Scientist: The target is a DUF493 domain-containing protein from Deferribacter: MNINIDEVIEFPTLYTFKIIGINTEIFKNKVILLFQNKKNKNLKFNLSKSNKYLSVTVEVEVINKDELFEIYKKIKNIQGVTYFL

The starting nanobody, numbered sequentially, is: EVQLVESGGGLVQAGGSLRLSCAASGSISKYINVGWYRQAPGKQRVVVASIILPEIINYSNSVKGRFTISRDNAKNTVYLQMNSLKPEDTAVYYCWLGRHRGNEYWGQGTQVTVSS

Backbone model:
């Protein structure tokens, strides 16, 4: 079942990623680095109640669908990531 | 706007299976993100599985290999097939739809109880 991304999203756009991983400096720094050069970014960090997990909400301008897929591919490969949206 | 109704929960013995369905009141084809979350008693709601940009399927480590998420845009339904269920899977399960900017919708939840 395929969604036509171009019918759903009009690029360029602000896009929100939610990335959950283990609460380590390695994970946190890799998320920061991934978005370091992105335009119009905003990062918000929240710890889980147990401090075991870090949730990062990133709002960033994405210029086209290829960039969107590239970002998701990079997120998936972050050491310590447990989930992302 | 869209309303989501989960079904298929219930009581099952450990090792058993359940299939959850999430019926939407309108078209889900415009929502690039669909997912399932769960909330165990006394715990925070946590993500279980999602489909992102139809080709990216994501599972929490605790359910990988046992749960399968799917979506059927023609039926406006999201599914969660749950196999090899464990007592720690006991929770209220919520479906979720998301768009890229701000809009998200949650179901009211369906109880899954796994007995030992």
């Amino acid at each position: 079942m395929n969604i036509n991304i171009d019918e759903v999203i009009e690029f360029p756009t602000l896009y929100t990623f939610k990335i959950i991983g283990i609460n380590t400096e390695i994970f946190k720094n890799k998320v920061i680095l991934l978005f370091q050069n992105k335009k119009n970014k905003n990062l918000k960090f929240n710890l889980s109640k147990s401090n075991k997990y870090l949730s990062v909400t990133v709002e960033v301008e994405v210029i086209n669908k290829d960039e969107l897929f590239e970002i998701y591919k990079k997120i998936k490969n972050i050491q310590g990531v447990t989930y992302f949206l | 706007e869209v309303q989501l109704v989960e079904s298929g929960g219930g009581l099952v013995q450990a090792g058993g299976s359940l299939r959850l369905s999430c019926a939407a009141s309108g078209s889900i084809s415009k929502y690039i993100n669909v997912g399932w979350y769960r909330q165990a008693p006394g715990k925070q709601r946590v993500v279980v599985a999602s489909i992102i940009l139809p080709e990216i399927i994501n599972y929490s480590n605790s359910v990988k290999g046992r749960f399968t998420i799917s979506r059927d845009n023609a039926k406006n339904t999201v599914y969660l097939q749950m196999n090899s269920l464990k007592p720690e899977d006991t929770a209220v399960y919520y479906c979720w739809l998301g768009r890229h900017r701000g809009n998200e919708y949650w179901g009211q939840g369906t109880q899954v109880t796994v007995s030992s």

Colleague: All structures and binding effects here are computed, not measured.

Scientist: Explain what S29T with N58S does to binding. Neither original residue has reliable contacts, since the starting nanobody cannot be placed confidently.

Colleague: The pair enhances predicted binding and becomes the current lead. Ser58 in CDR2 rests against target Tyr83 and Phe84, hydrogen-bonding to the latter's backbone, while Thr29 in CDR1 grazes target Ile3 and Val8. Anchoring that strand may help, but neither mutation is isolated.

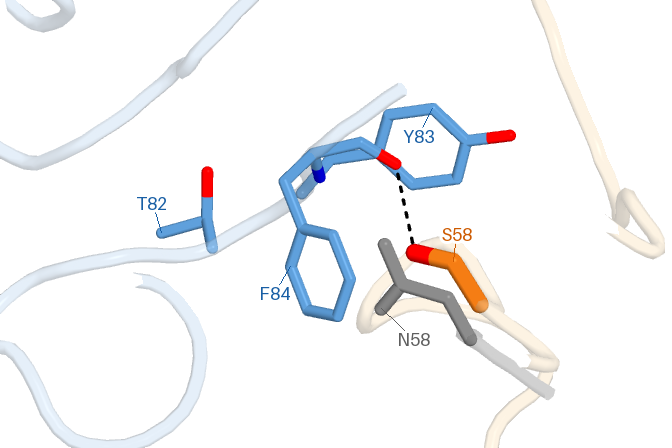
N58S beside target Thr82, Tyr83 and Phe84, with the old side chain gray, the new orange and the target blue. These views use one predicted model apiece and draw its polar contacts as dashes; the discussion ignores those that don't recur across predictions.

Scientist: Does T29I with I32V improve affinity? Thr29 grazes target Ile3 and Val8; Ile32 packs against target Val8 and Ile9.

Colleague: No, predicted affinity is about steady, so the lead stays. Ile29 sits against target Ile3, while Val32 keeps only target Val8. The gain and loss may cancel.

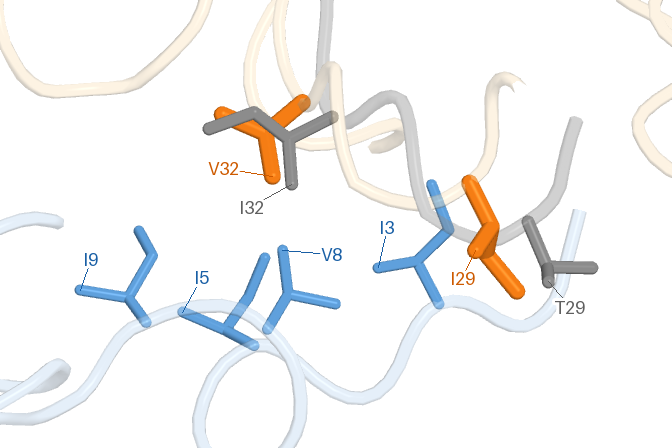
T29I and I32V near target Ile3, Ile5, Val8 and Ile9.

Scientist: Verdict on S50L with L53V? Ser50 hydrogen-bonds to target Tyr83; Leu53 nestles among target Ile5, Leu68, Phe69 and Tyr72.

Colleague: Predicted neutral, and not kept. Leu50 meets target Leu85, and Val53 retains just target Ile5. New hydrophobic contact perhaps offsets the losses.

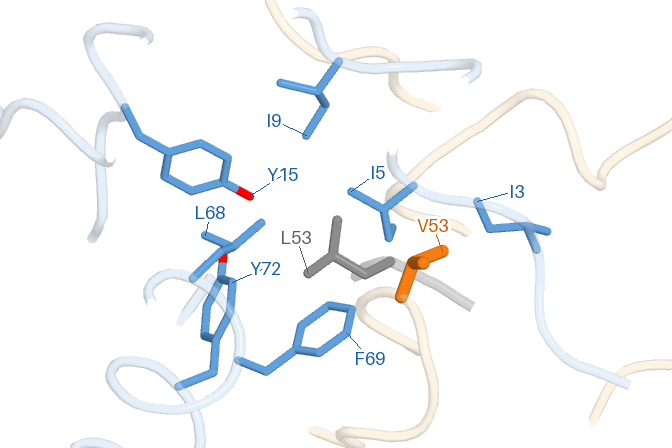
L53V with target Ile5, Leu68, Phe69 and Tyr72.

Scientist: How does the I52V, R101F mutant compare with the current lead? Ile52 touches target Tyr72, Phe84 and Leu85. Arg101, in CDR3, bonds to target Leu14's backbone and forms a salt bridge with target Glu59.

Colleague: It is predicted to bind more weakly and is dropped. It has no dependable placement; reduced hydrophobic bulk or lost polar contacts could be responsible.

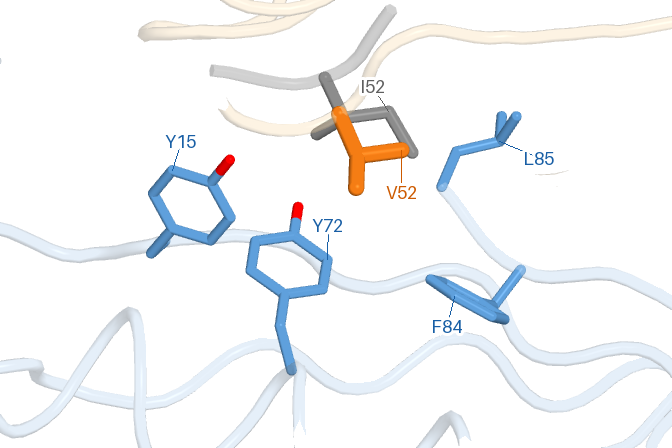
I52V with target Tyr72, Phe84 and Leu85.

Scientist: Is the Y31F, P54G mutant a stronger binder? Tyr31 brushes target Ile3; Pro54 lies against target Ile3 and Ile5.

Colleague: Yes, it is predicted stronger and takes the lead. Phe31 still brushes Ile3, Gly54 skims target Met1 through Ile3, and binder Leu53 gains target Tyr15. Glycine may let CDR2 settle better, though Phe31 could contribute.

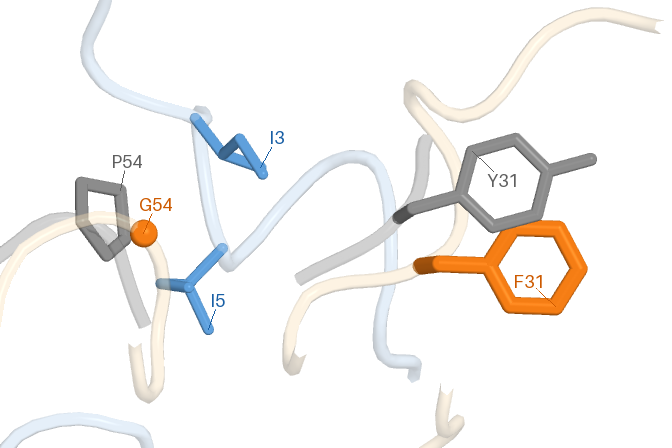
Y31F and P54G near target Ile3 and Ile5.

Scientist: What do I32R and G102L do? Ile32 contacts target Ile5, Val8 and Ile9; Gly102 just reaches target Thr16.

Colleague: They severely impair predicted binding and are discarded. No reliable complex emerges. A charge probably suits that hydrophobic patch poorly, and leucine may crowd CDR3.

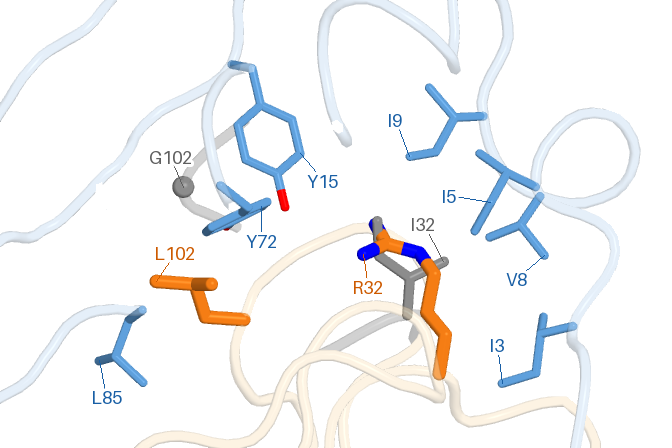
I32R and G102L with target Ile5, Val8, Ile9 and Tyr15.

Scientist: Does I32V alone, facing that same patch, improve affinity?

Colleague: Yes, predicted affinity improves, making this the current lead. Val32 contacts target Ile3, Val8 and Ile9, and binder Arg101 gains a backbone hydrogen bond to target Thr16. The smaller branch seems to fit better. Earlier, T29I or the different background may have masked this.

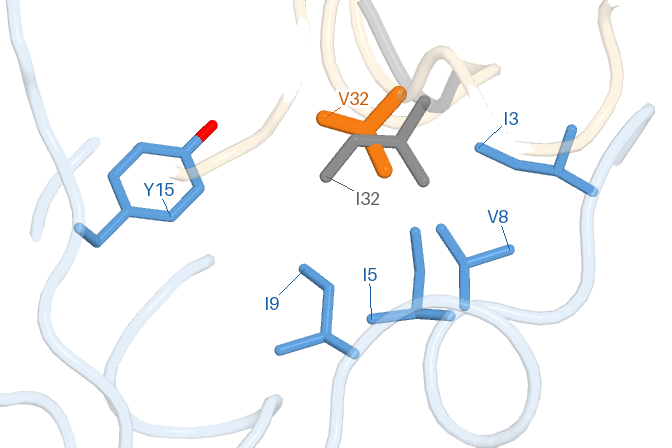
I32V among target Ile3, Ile5, Val8 and Ile9.

Scientist: Verdict on S58N with R101G? Ser58 now touches target Tyr83; Arg101 engages target Leu14, Thr16 and Glu59.

Colleague: Predicted detrimental, so the lead stands. Asn58 adds packing and a hydrogen bond with target Phe84, but Gly101 holds nothing steadily, and binder His100 loses its backbone pairing with target Thr16. A loosened CDR3 is plausible.

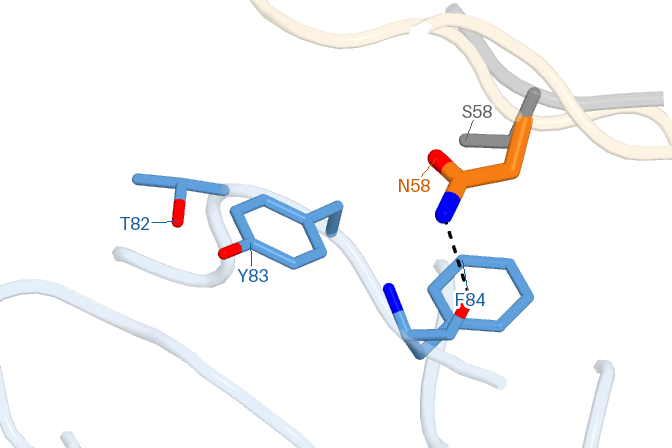
S58N beside target Thr82, Tyr83 and Phe84.

Scientist: How does the E55P mutant compare? Glu55 leans on target Phe69.

Colleague: Its modelled binding is weaker, so it is set aside. Pro55 still meets Phe69, leaving the result unexplained by contacts; proline may strain the loop.

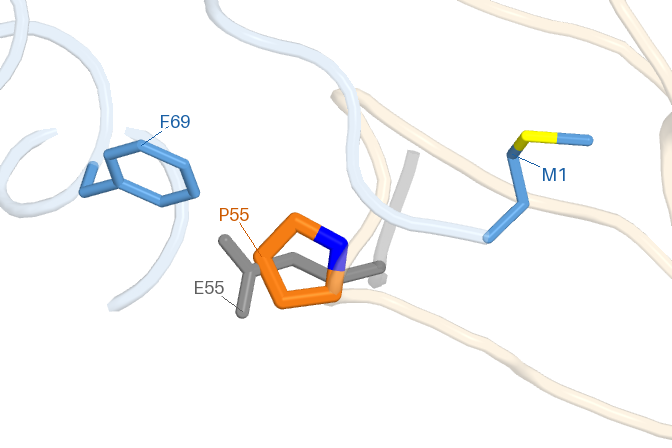
E55P near target Met1 and Phe69.

Scientist: Does S58N alone, where serine touches target Tyr83, give a stronger binder?

Colleague: No, it is expected to bind about as well, and serine stays. Asn58 shifts onto target Phe84. This points to R101G as the earlier pair's liability.

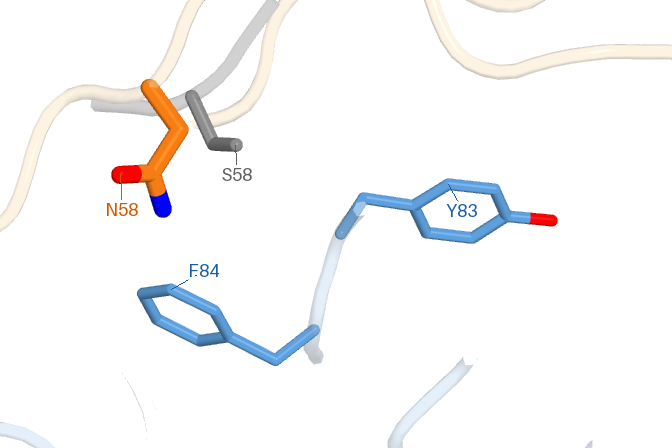
S58N beside target Tyr83 and Phe84.

Scientist: Explain what V32F does. Val32 sits against target Ile3, Val8 and Ile9.

Colleague: It greatly impairs predicted binding and is rejected. Phe32 keeps those partners and adds target Ile5, but binder His100 and Arg101 lose hydrogen bonds to target Thr13 and Thr16. The bulky ring may push CDR3 out of position.

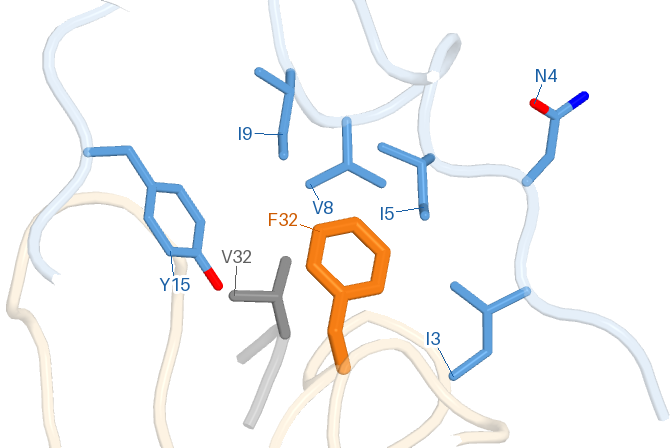
V32F among target Ile3, Ile5, Val8 and Ile9.

Scientist: Does N33H with L53N improve affinity? Asn33 hydrogen-bonds to target Tyr15; Leu53 contacts target Ile5, Tyr15, Leu68, Phe69 and Tyr72.

Colleague: No, computed affinity is roughly steady, and neither is kept. His33 makes only glancing contacts. Asn53 retains target Ile5 and Phe69 and takes over hydrogen bonding to Tyr15, possibly compensating for lost packing.

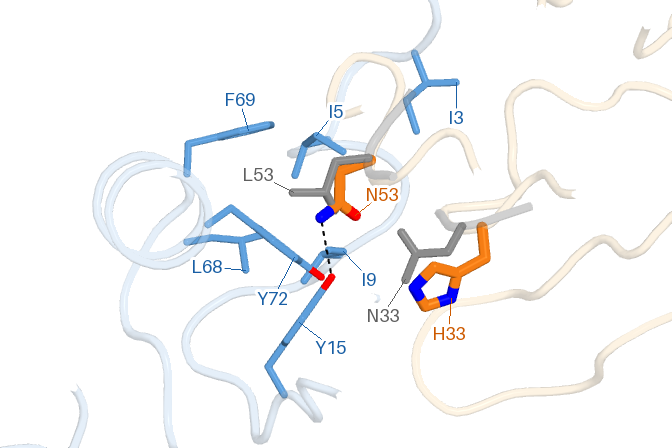
N33H and L53N with target Ile5, Tyr15, Phe69 and Tyr72.

Scientist: Verdict on R101D with G102D? Arg101 engages target Leu14, Thr16 and Glu59; Gly102 grazes that threonine.

Colleague: Detrimental in the prediction, and dropped. Asp102 forms a salt bridge with target Lys18, but Asp101 has no lasting contact, perhaps because target Glu59 repels it.

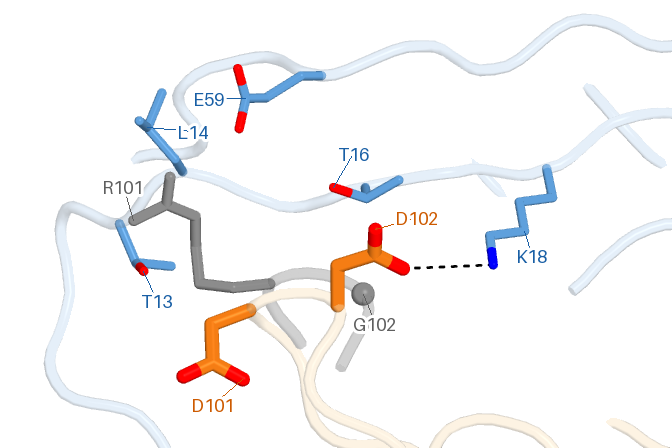
R101D and G102D with target Leu14, Thr16, Lys18 and Glu59.

Scientist: Describe how the S50K, I56V mutant binds. Ser50 packs against and hydrogen-bonds to target Tyr83; Ile56 touches target Phe69, Tyr72 and Phe84.

Colleague: It is predicted to bind far more weakly than the current lead, which stays. Val56 keeps its partners, while Lys50 trades target Tyr83 for Leu85. Leucine made a similar trade in a neutral mutant, so burying lysine's charge is the suspect, though I56V may contribute.

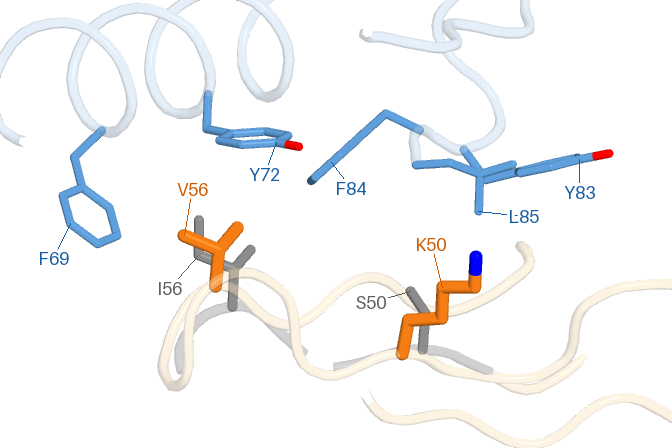
S50K and I56V with target Phe69, Tyr72, Tyr83, Phe84 and Leu85.

Scientist: Is the Y59F, H100N mutant stronger? Binder Tyr59 skims target Tyr83; His100 contacts target Ile9, Thr13 and Tyr15 and pairs backbones with target Thr16.

Colleague: No, predicted binding is similar, so the lead holds. Phe59 remains peripheral, and Asn100 loses steady contact. Binder Thr29 and Ser58 settle against target Ile3 and Phe84, which may compensate.

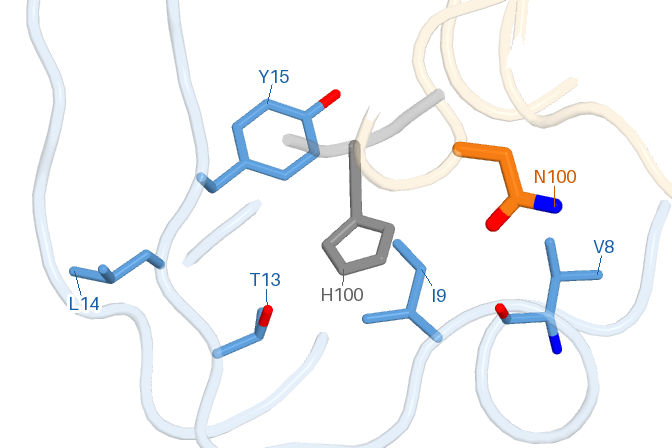
H100N near target Ile9, Thr13 and Tyr15.

Scientist: What do I52D and G54R do? Ile52 rests against target Tyr72, Phe84 and Leu85; Gly54 skims the target's N-terminus.

Colleague: They sharply impair modelled binding and are discarded. Asp52 hardly reaches target Tyr72 and Leu85. Arg54 lies against target Phe69 and Tyr72, which binder Ile56 loses. A buried carboxylate, an intruding arginine or both probably disrupt this hydrophobic cluster.

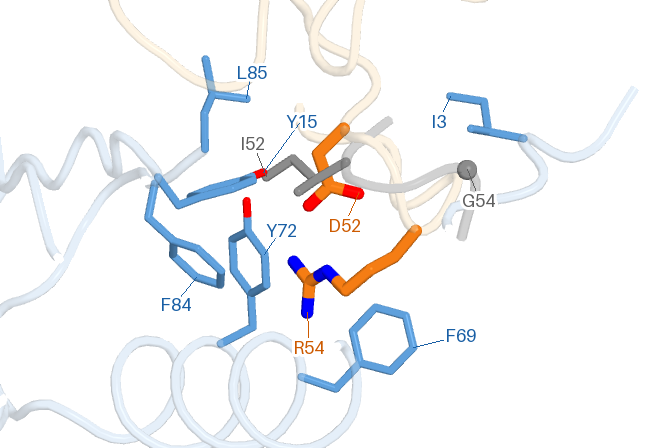
I52D and G54R with target Phe69, Tyr72, Phe84 and Leu85.

Scientist: Does L53V with R101N improve affinity? Leu53 occupies the target patch around Tyr15 and Phe69; Arg101 engages target Leu14, Thr16 and Glu59.

Colleague: No, predicted affinity hardly moves, and the lead is unchanged. Val53 gives up only Tyr15. Asn101 keeps the backbone bond to Thr16, suggesting the salt bridge is dispensable.

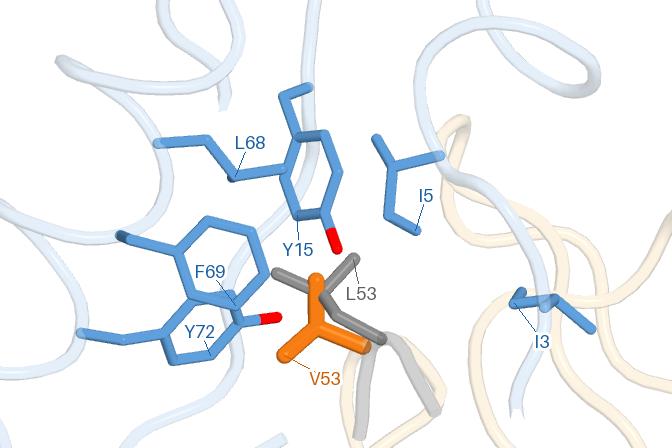
L53V with target Ile5, Tyr15, Leu68, Phe69 and Tyr72.

Scientist: Verdict on G98K? Gly98, in CDR3, has no stable target contact.

Colleague: Predicted highly beneficial; it becomes the current lead. Lys98 has no stable contact either. Binder Thr29 gains target Ile3, and binder Ser58 gains packing and a hydrogen bond with target Phe84, while CDR3's backbone bonds to target Thr16 disappear. Contacts don't explain so large a gain; replacing glycine may stiffen or reshape the loop.

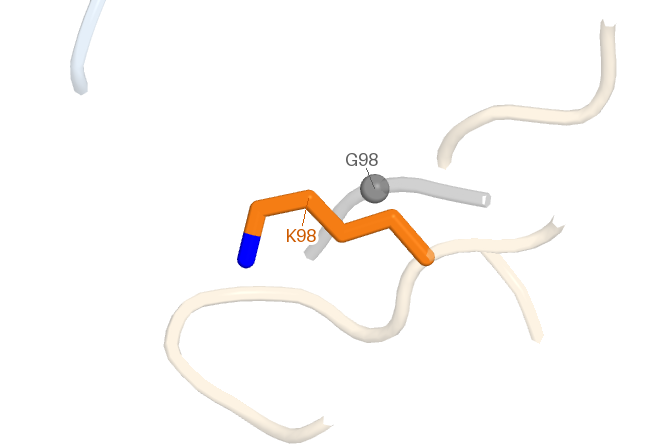
G98K, with no target residue close enough to draw.

Scientist: How does the S58E, Y59L mutant compare? Ser58 contacts target Tyr83 and Phe84; binder Tyr59 brushes target Thr82 and Tyr83.

Colleague: It is expected to bind much like the current lead, which stays. Glu58 keeps both aromatic partners and bonds through its backbone to Tyr83, while Leu59 remains marginal. Both positions seem permissive.

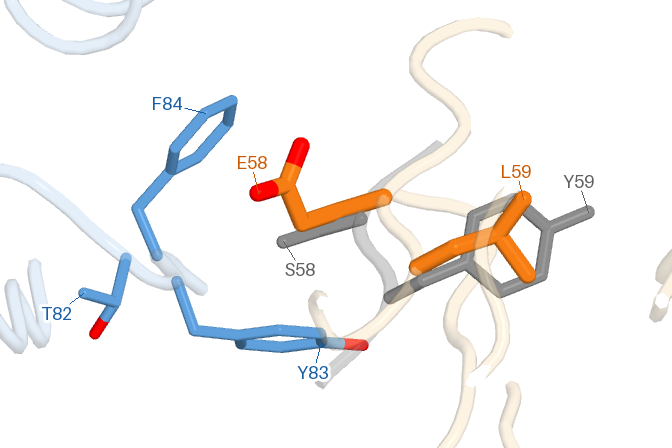
S58E and Y59L beside target Thr82, Tyr83 and Phe84.

Scientist: Which design is best overall?

Colleague: The one carrying S29T, Y31F, I32V, P54G, N58S and G98K, predicted to bind far better than the start, with a confidently modelled interface: EVQLVESGGGLVQAGGSLRLSCAASGSITKFVNVGWYRQAPGKQRVVVASIILGEIISYSNSVKGRFTISRDNAKNTVYLQMNSLKPEDTAVYYCWLKRHRGNEYWGQGTQVTVSS

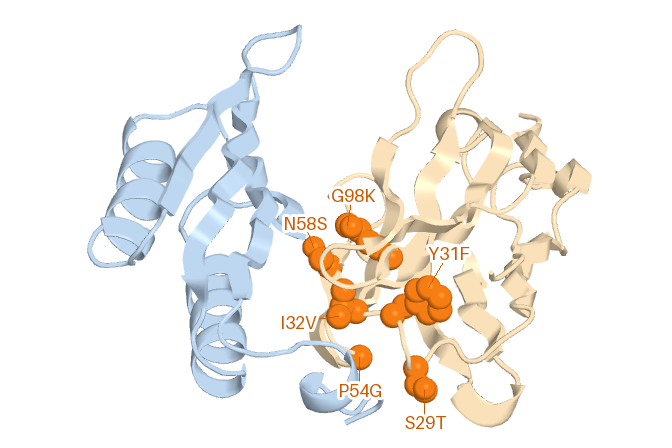
The final complex, target pale blue and binder pale orange, with side chains that differ from the start as orange spheres.

Scientist: What does this target want from a binder?

Colleague: The predictions favor a hydrophobic CDR2, with Ile52, Leu53 and Ile56 covering the surface around target Phe69, Tyr72 and Phe84, and a compact Val32 against target Val8 and Ile9. Binder Ser50 and Ser58 hydrogen-bond along the target's Tyr83 strand, while binder His100 and Arg101 meet the strand around target Leu14. Lysine is favored over glycine at binder position 98, as is Gly54 together with Phe31.

Binder positions 53, 58, 59 and 100 tolerate some change, mostly seen in pairs. The predictions disfavor phenylalanine at 32, proline at 55 and probably glycine or aspartate at 101. Paired mutations also warn against charges at 32, 50, 52 and 54, where the binder faces the target's hydrophobic surface.